# Fitting a minibinder to a PadR family regulator

The surface covered by the binder spanned several helices, a strand region and the adjoining loops of a PadR family transcriptional regulator from an unclassified Phenylobacterium. It offered tyrosine rings, exposed backbone, a proline and charges of both signs. The 80-residue minibinder met it with its third and fourth helices.

Target sequence: MPEAIEIQLKKGALELCVLALLSHQDSYAYEIASRLADAIGMGEGTIYPLMRRLQGDGLVETYLVESPSGPPRKYYRLSESGRKTFEGQKDAWTSFSGAVDQIVFGGAE

Starting binder: SSREAERIARAYGEREPEFREAAQALIAVLRAQREGRSREEMRRLLDRAEGYLSLAGFESDDVAVYEFMARLLRRLKAEQ

Folding the sequences together gives this model.
């Protein structure tokens, strides 16, 4: 029960978190999954369906980076549309979370 | 333990074809660690395992196998 509620809250912010990470630097799915597991406790295997959806929606683009030690890595970067979506989601989150916090923790005044 | 982790990784690689190369790469890391191989060789083997695991994540819906291997890889990287 508490775990299921926590997962629902995390899912609501997961796309925003991925777009935010990519806004700072291009990255690949394993690295993104590792960072989200560390930061918010999301299961590492859940990242791959999300990345497929973001690519299908045109929010991210991919390119291959060769590795001398193993197979090439598929890197993601924000598309122009993805960057606009990130900024909009970031603004919406700021307004929503502020309103929620005011209700949950704020006084009548 | 290192040998138990190798046994489990091998079993997953035999059961799930998409994870075969990732399992083999992780087993190579585990064996190299037990043999006291150089830091440079360990880094190369870890990088290779990471690459194959990332490919397996795209090819398979088996979240549990992916998460086992991802956690093992992160632990091995931290031990270096």

All structures and binding outcomes here were computational predictions, and none was measured. Each mutant was compared with the parent sequence, the best design up to that point.

## 1. Y52E, G57A and F58E

In binder helix 3, Tyr52 rested on target Pro71, Gly57 grazed target Tyr48 and Arg52, and Phe58 lay against target Tyr48, Lys74 and Tyr76. Together, the substitutions were expected to hurt greatly. No reliable bound structure emerged. Losing the aromatic packing may have contributed, but the effects could not be separated.

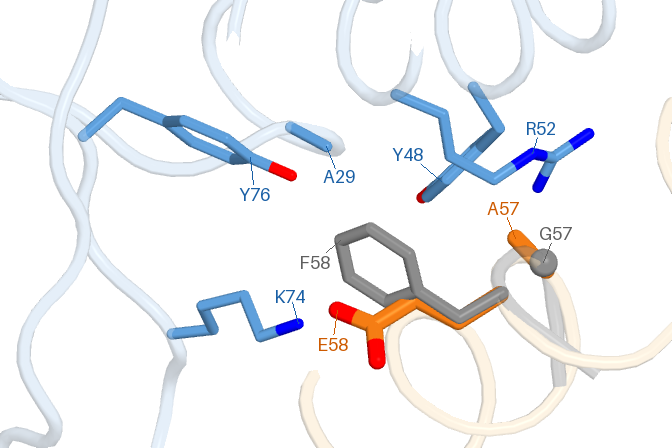
F58E and G57A laid onto the parent's pose near target Tyr48, Arg52, Lys74 and Tyr76, with old side chains gray, new ones orange and target residues blue. Dashes in these pictures mark polar contacts in a single prediction; the text goes by what most predictions agree on, which may be fewer bonds.

## 2. S54I

Ser54, in binder helix 3, lightly touched target Tyr30 and Tyr48. The isoleucine mutant was expected to be a much weaker binder. Its placement was uncertain, perhaps because a branched, nonpolar side chain fitted poorly among the polar groups there.

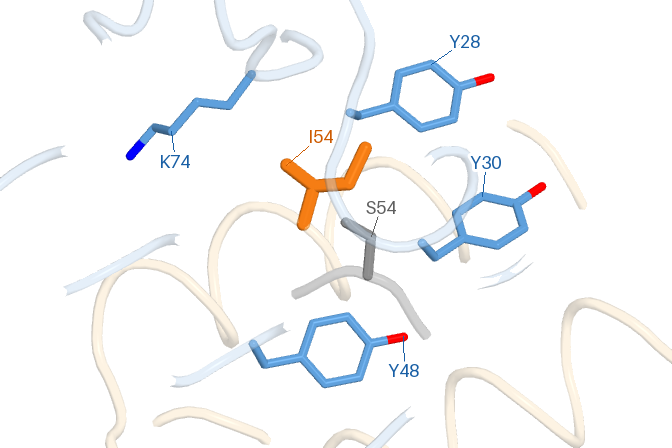
S54I beside target Tyr28, Tyr30, Tyr48 and Lys74.

## 3. Y52M

This substitution replaced only the binder ring that lay on target Pro71. It was expected to hurt, and the complex could not be modelled dependably. Proline packs well on aromatic faces, which flexible methionine may have been unable to imitate.

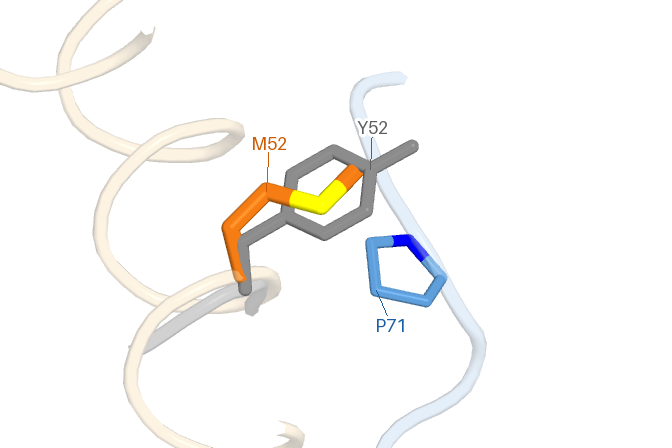
Y52M next to target Pro71.

## 4. G51L

Gly51, in binder helix 3, just reached target Pro71 and Arg73. Leucine was expected to weaken binding severely. With no trustworthy pose to inspect, a plausible explanation was that the close approach left little room for a side chain.

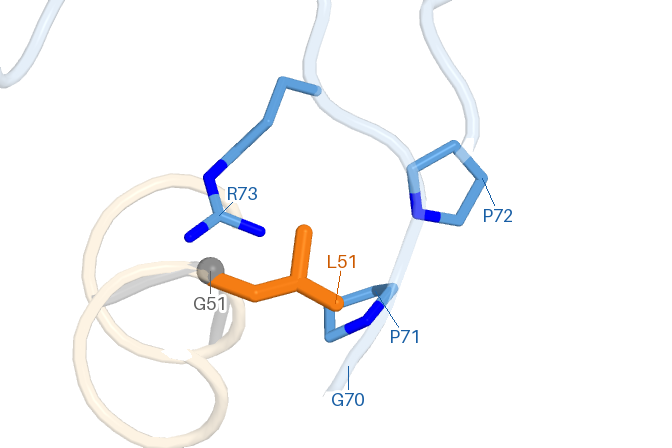
G51L laid onto the parent's pose, with target Gly70, Pro71, Pro72 and Arg73.

## 5. Q24E

Gln24 sat in binder helix 2, without lasting target contact. Glutamate was expected to make little difference, and the parent was kept. The new residue also stayed clear of the target, although the salt bridge from binder Glu50 to target Arg73 disappeared.

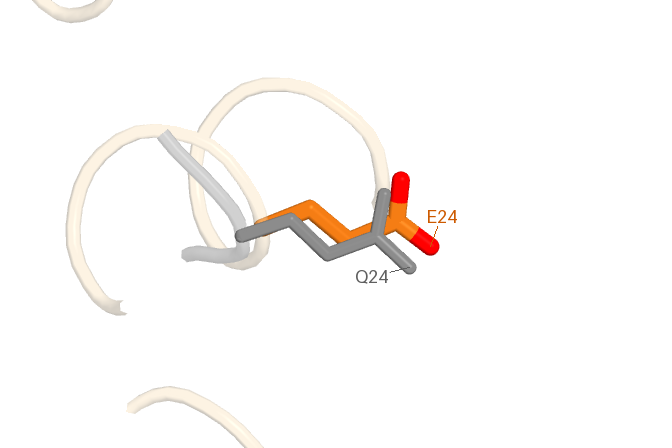
Q24E, with no target residue near enough to draw.

## 6. E50Y, G51M and R74K

Binder Glu50 hydrogen-bonded to target Tyr28, packed against that ring and Tyr30, and paired with target Arg73. Binder Gly51 skimmed target Pro71 and Arg73, while Arg74, in binder helix 4, formed salt bridges with target Asp38 and Glu44. A far weaker binder was expected from this combination. No convincing complex formed. Losing Glu50 or crowding position 51 could each have been responsible.

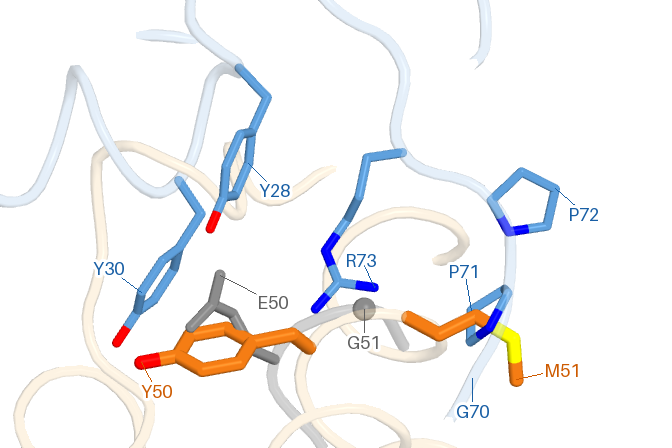
E50Y and G51M laid onto the parent's pose, with target Tyr28, Tyr30, Pro71 and Arg73.

## 7. D62N

Asp62, in the binder loop between helices 3 and 4, had no consistent partner on the target. Removing its charge left predicted binding about level. Asparagine found no partner either, and was not retained.

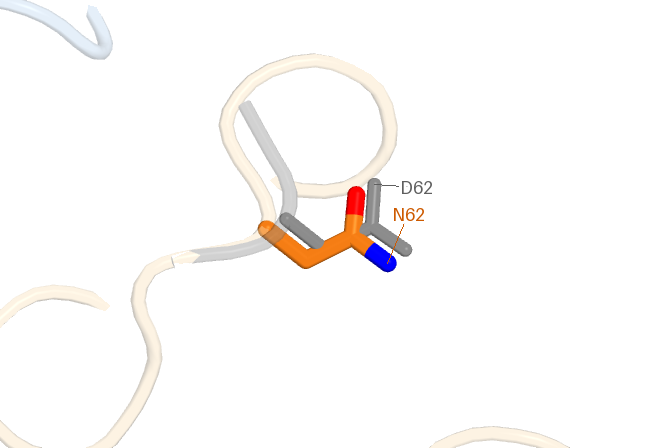
D62N, with no target residue within drawing range.

## 8. K77D

Lys77, in binder helix 4, brushed target Tyr30. Reversing its charge was expected to hurt. The binding mode became unclear, and so faint an original contact did not explain the loss, though repulsion from nearby target acids was possible.

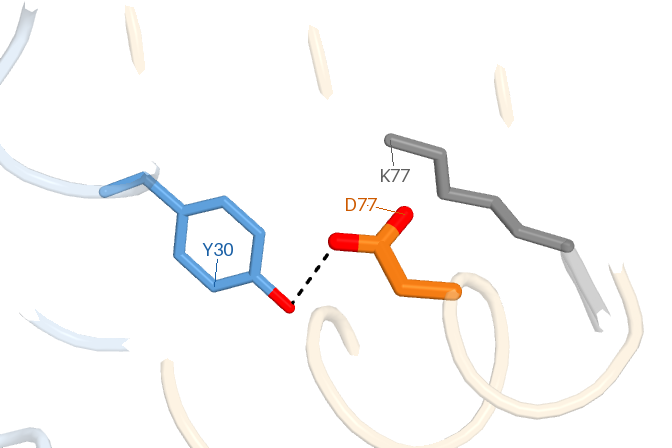
K77D near target Tyr30.

## 9. R71L

Arg71, in binder helix 4, made glancing contact with target Glu44. Leucine was expected to be neutral, so the parent stood. It touched Glu44 just as lightly. Backbone hydrogen bonds appeared from binder Gly57, Phe58 and Ser60 to target Arg52, without evident benefit.

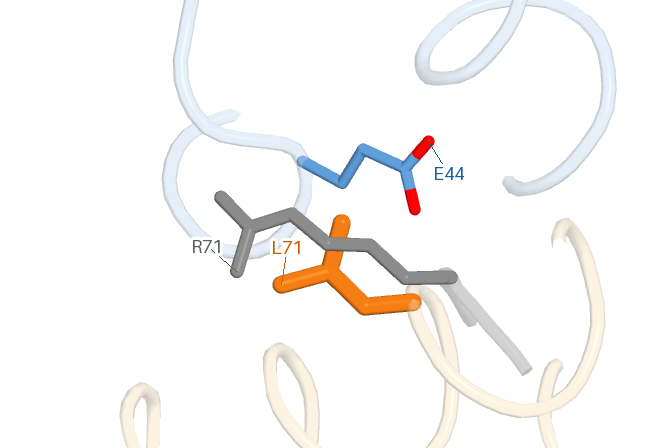
R71L near target Glu44.

## 10. F58D

Here aspartate replaced the binder ring that packed against target Tyr48, Lys74 and Tyr76. The mutant was expected to be a stronger binder and became the parent sequence. Asp58 only grazed those residues and target Arg52, so direct contacts did not account for the gain. Its negative charge may have suited the nearby lysine and arginine.

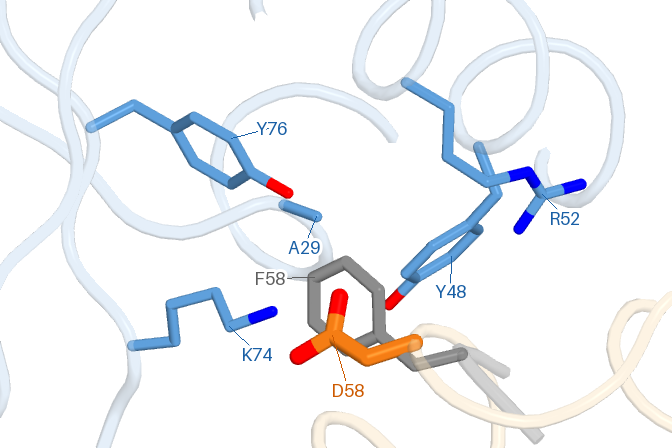
F58D among target Tyr48, Arg52, Lys74 and Tyr76.

## 11. D58G

This substitution stripped away the new binder aspartate, with its light contacts to target Tyr48, Arg52, Lys74 and Tyr76. It was expected to hurt, and Asp58 stayed. Glycine made a backbone hydrogen bond to target Arg52, while binder Glu67 stopped packing on target Gly45. The result suggested that aspartate had offered more than the mere removal of bulk.

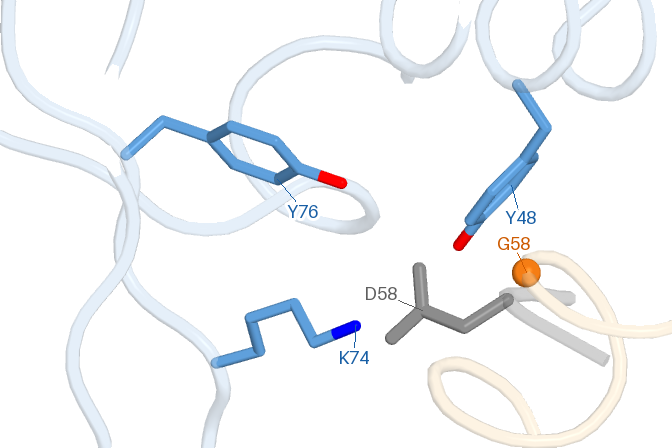
D58G with target Tyr48, Lys74 and Tyr76.

## 12. E59K, E67D and R74E

Glu59, in binder helix 3, had no persistent contact. In helix 4, Glu67 lay across target Gly43, Glu44 and Gly45, hydrogen-bonding to the Gly45 backbone, and Arg74 paired with target Asp38 and Glu44. The combination was expected to help, and all three substitutions were carried forward.

Binder Lys59 grazed target Arg52. Binder Asp67 hydrogen-bonded to the backbone of target Glu44 and Gly45, despite the like charge of Glu44. Binder Glu74 gave up the salt bridges to pack against and hydrogen-bond with target Tyr30, and binder Arg44 left target Ser69. The new hydrogen bonds may have outweighed the losses, but no substitution could be credited alone.

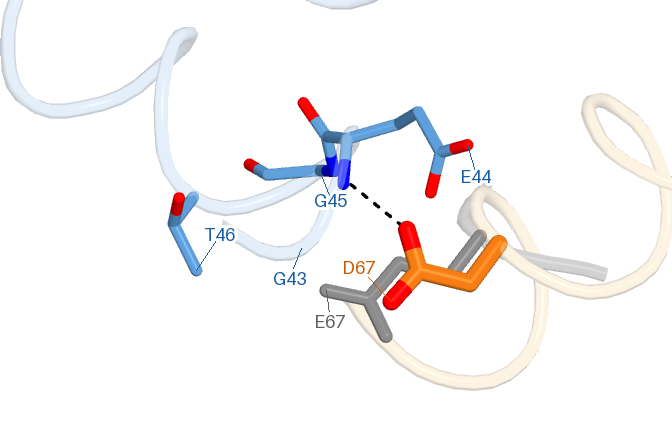
E67D beside target Gly43, Glu44, Gly45 and Thr46.

## 13. L73F

Leu73, in binder helix 4, packed against target Tyr30. With phenylalanine, a weaker binder was expected. The ring still reached Tyr30, so the contacts left the decline unexplained, though the stiffer side chain may have fitted less comfortably.

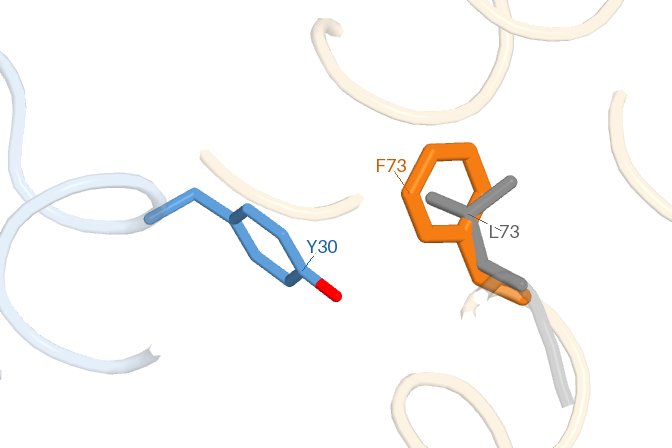
L73F against target Tyr30.

## 14. S60R

Ser60, in the binder loop, lay at the fringe of target Arg52. Arginine was expected to hurt substantially. It remained near Arg52, where positive charges could repel, and the interface shifted. Binder Glu50 switched its hydrogen bond from target Tyr28 to Tyr30 and approached the like charge of target Glu31. Binder Ser54 gained packing on target Tyr28, but binder Gly57 lost its backbone bond to target Arg52, and binder Tyr66 left target Glu44.

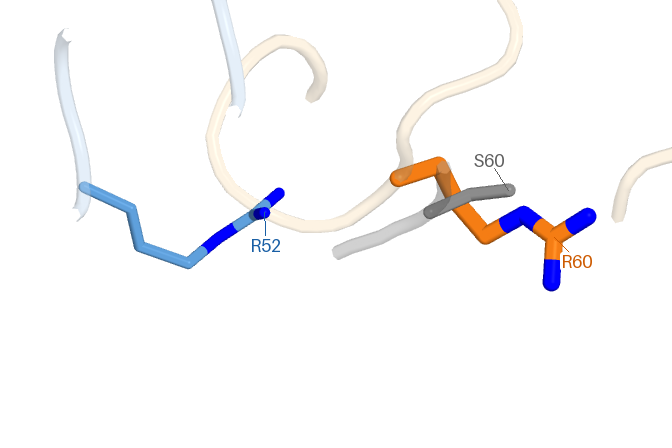
S60R near target Arg52.

## 15. R71K

Lysine preserved the charge of binder Arg71, which still skimmed target Glu44. No real change in binding was expected, and arginine remained. Lys71 made no lasting contact, while binder Arg44 returned to target Ser69. Position 71 appeared to contribute little.

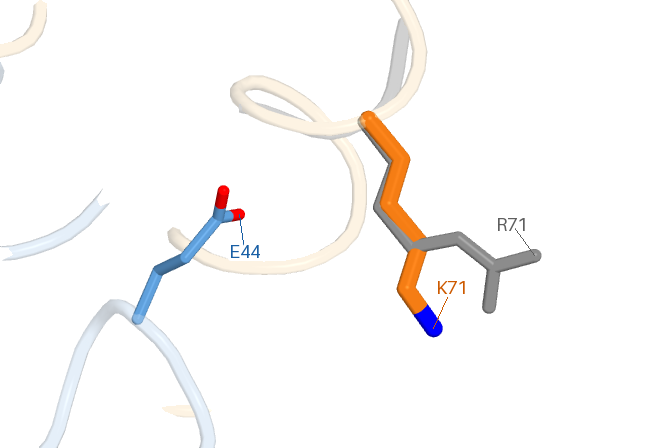
R71K near target Glu44.

## 16. V63S

Val63, in binder helix 4, rested on target Gly45. Serine was expected neither to help nor to hurt, and was not adopted. It kept that contact, suggesting that a smaller side chain sufficed, although binder Glu50 lost its salt bridge to target Arg73.

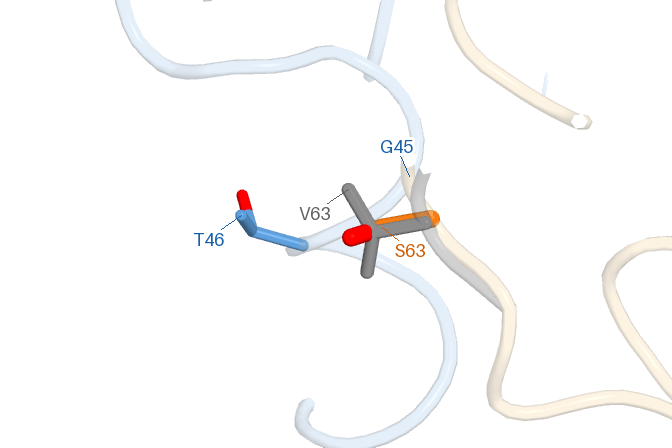
V63S beside target Gly45 and Thr46.

## 17. Y52F

This substitution removed the hydroxyl from the binder tyrosine covering target Pro71. The mutant was expected to bind about as well as the parent, which was kept. Phenylalanine still packed on the proline. Taken with the methionine result, this pointed to the ring as the useful feature.

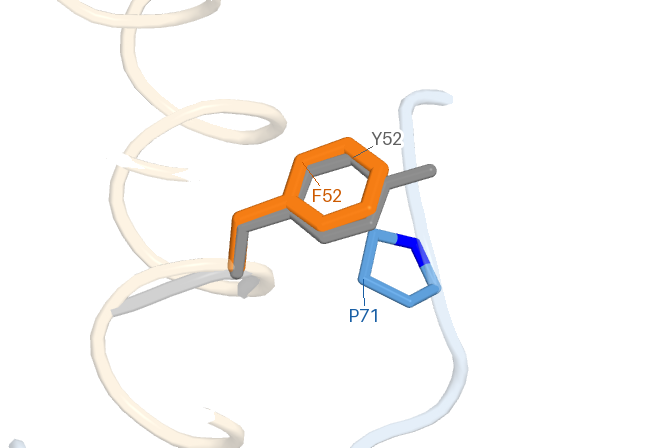
Y52F against target Pro71.

## 18. S54D

Binder Ser54 now sat loosely among target Tyr28, Ala29, Tyr30 and Tyr48. Aspartate was expected to help and was adopted. It packed against target Tyr30 and hydrogen-bonded to that residue's backbone and to target Tyr48. Binder Tyr66 also gained packing on Tyr30, while binder Gly57 lost its backbone bond to target Arg52. A compact carboxylate probably satisfied donors that serine had not engaged and isoleucine could not.

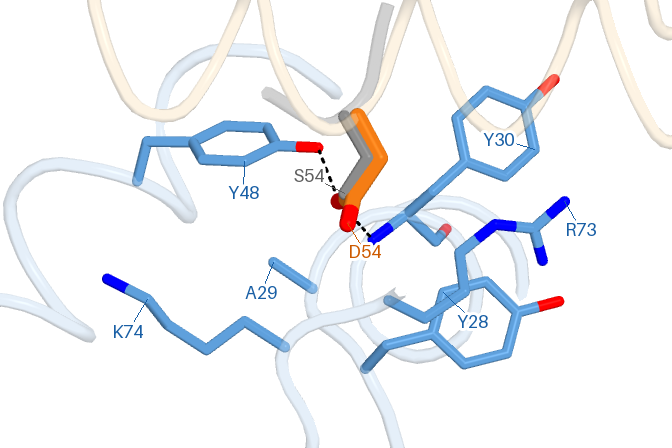
S54D among target Tyr28, Ala29, Tyr30 and Tyr48.

## What the predictions favored

The best design carried S54D, F58D, E59K, E67D and R74E. It had a confidently modelled interface and was expected to be a much stronger binder than the starting design.

Final binder: SSREAERIARAYGEREPEFREAAQALIAVLRAQREGRSREEMRRLLDRAEGYLDLAGDKSDDVAVYDFMARLLERLKAEQ

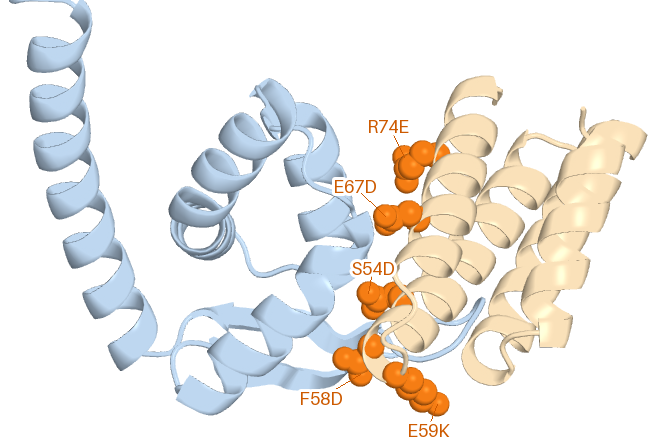
The final complex, with the target pale blue, the binder pale orange and the side chains that differ from the start as orange spheres.

The predictions favored short acidic side chains at binder positions 54 and 58. Asp54 engaged target Tyr30 and Tyr48, and in the final model Asp58 formed a salt bridge with target Lys74. Binder Asp47 and Glu50 paired with target Arg73, and binder Asp61 with target Arg52. Binder Asp67 and Glu74 supplied further hydrogen bonds, though they were only tested as part of a group.

Packing relied on an aromatic ring at binder position 52, joined by Leu55, over target Pro71. Binder Leu53, Tyr66 and Leu73 surrounded target Tyr30, with Tyr66 also bonding to target Tyr48. Binder positions 24, 62, 63 and 71 tolerated the changes tried.

The models argued against bulk at binder position 51, methionine at 52, isoleucine at 54, glycine at 58, arginine at 60, phenylalanine at 73 and aspartate at 77. Acidity therefore appeared useful mainly where the target offered a positive charge or a hydrogen-bond donor to meet it.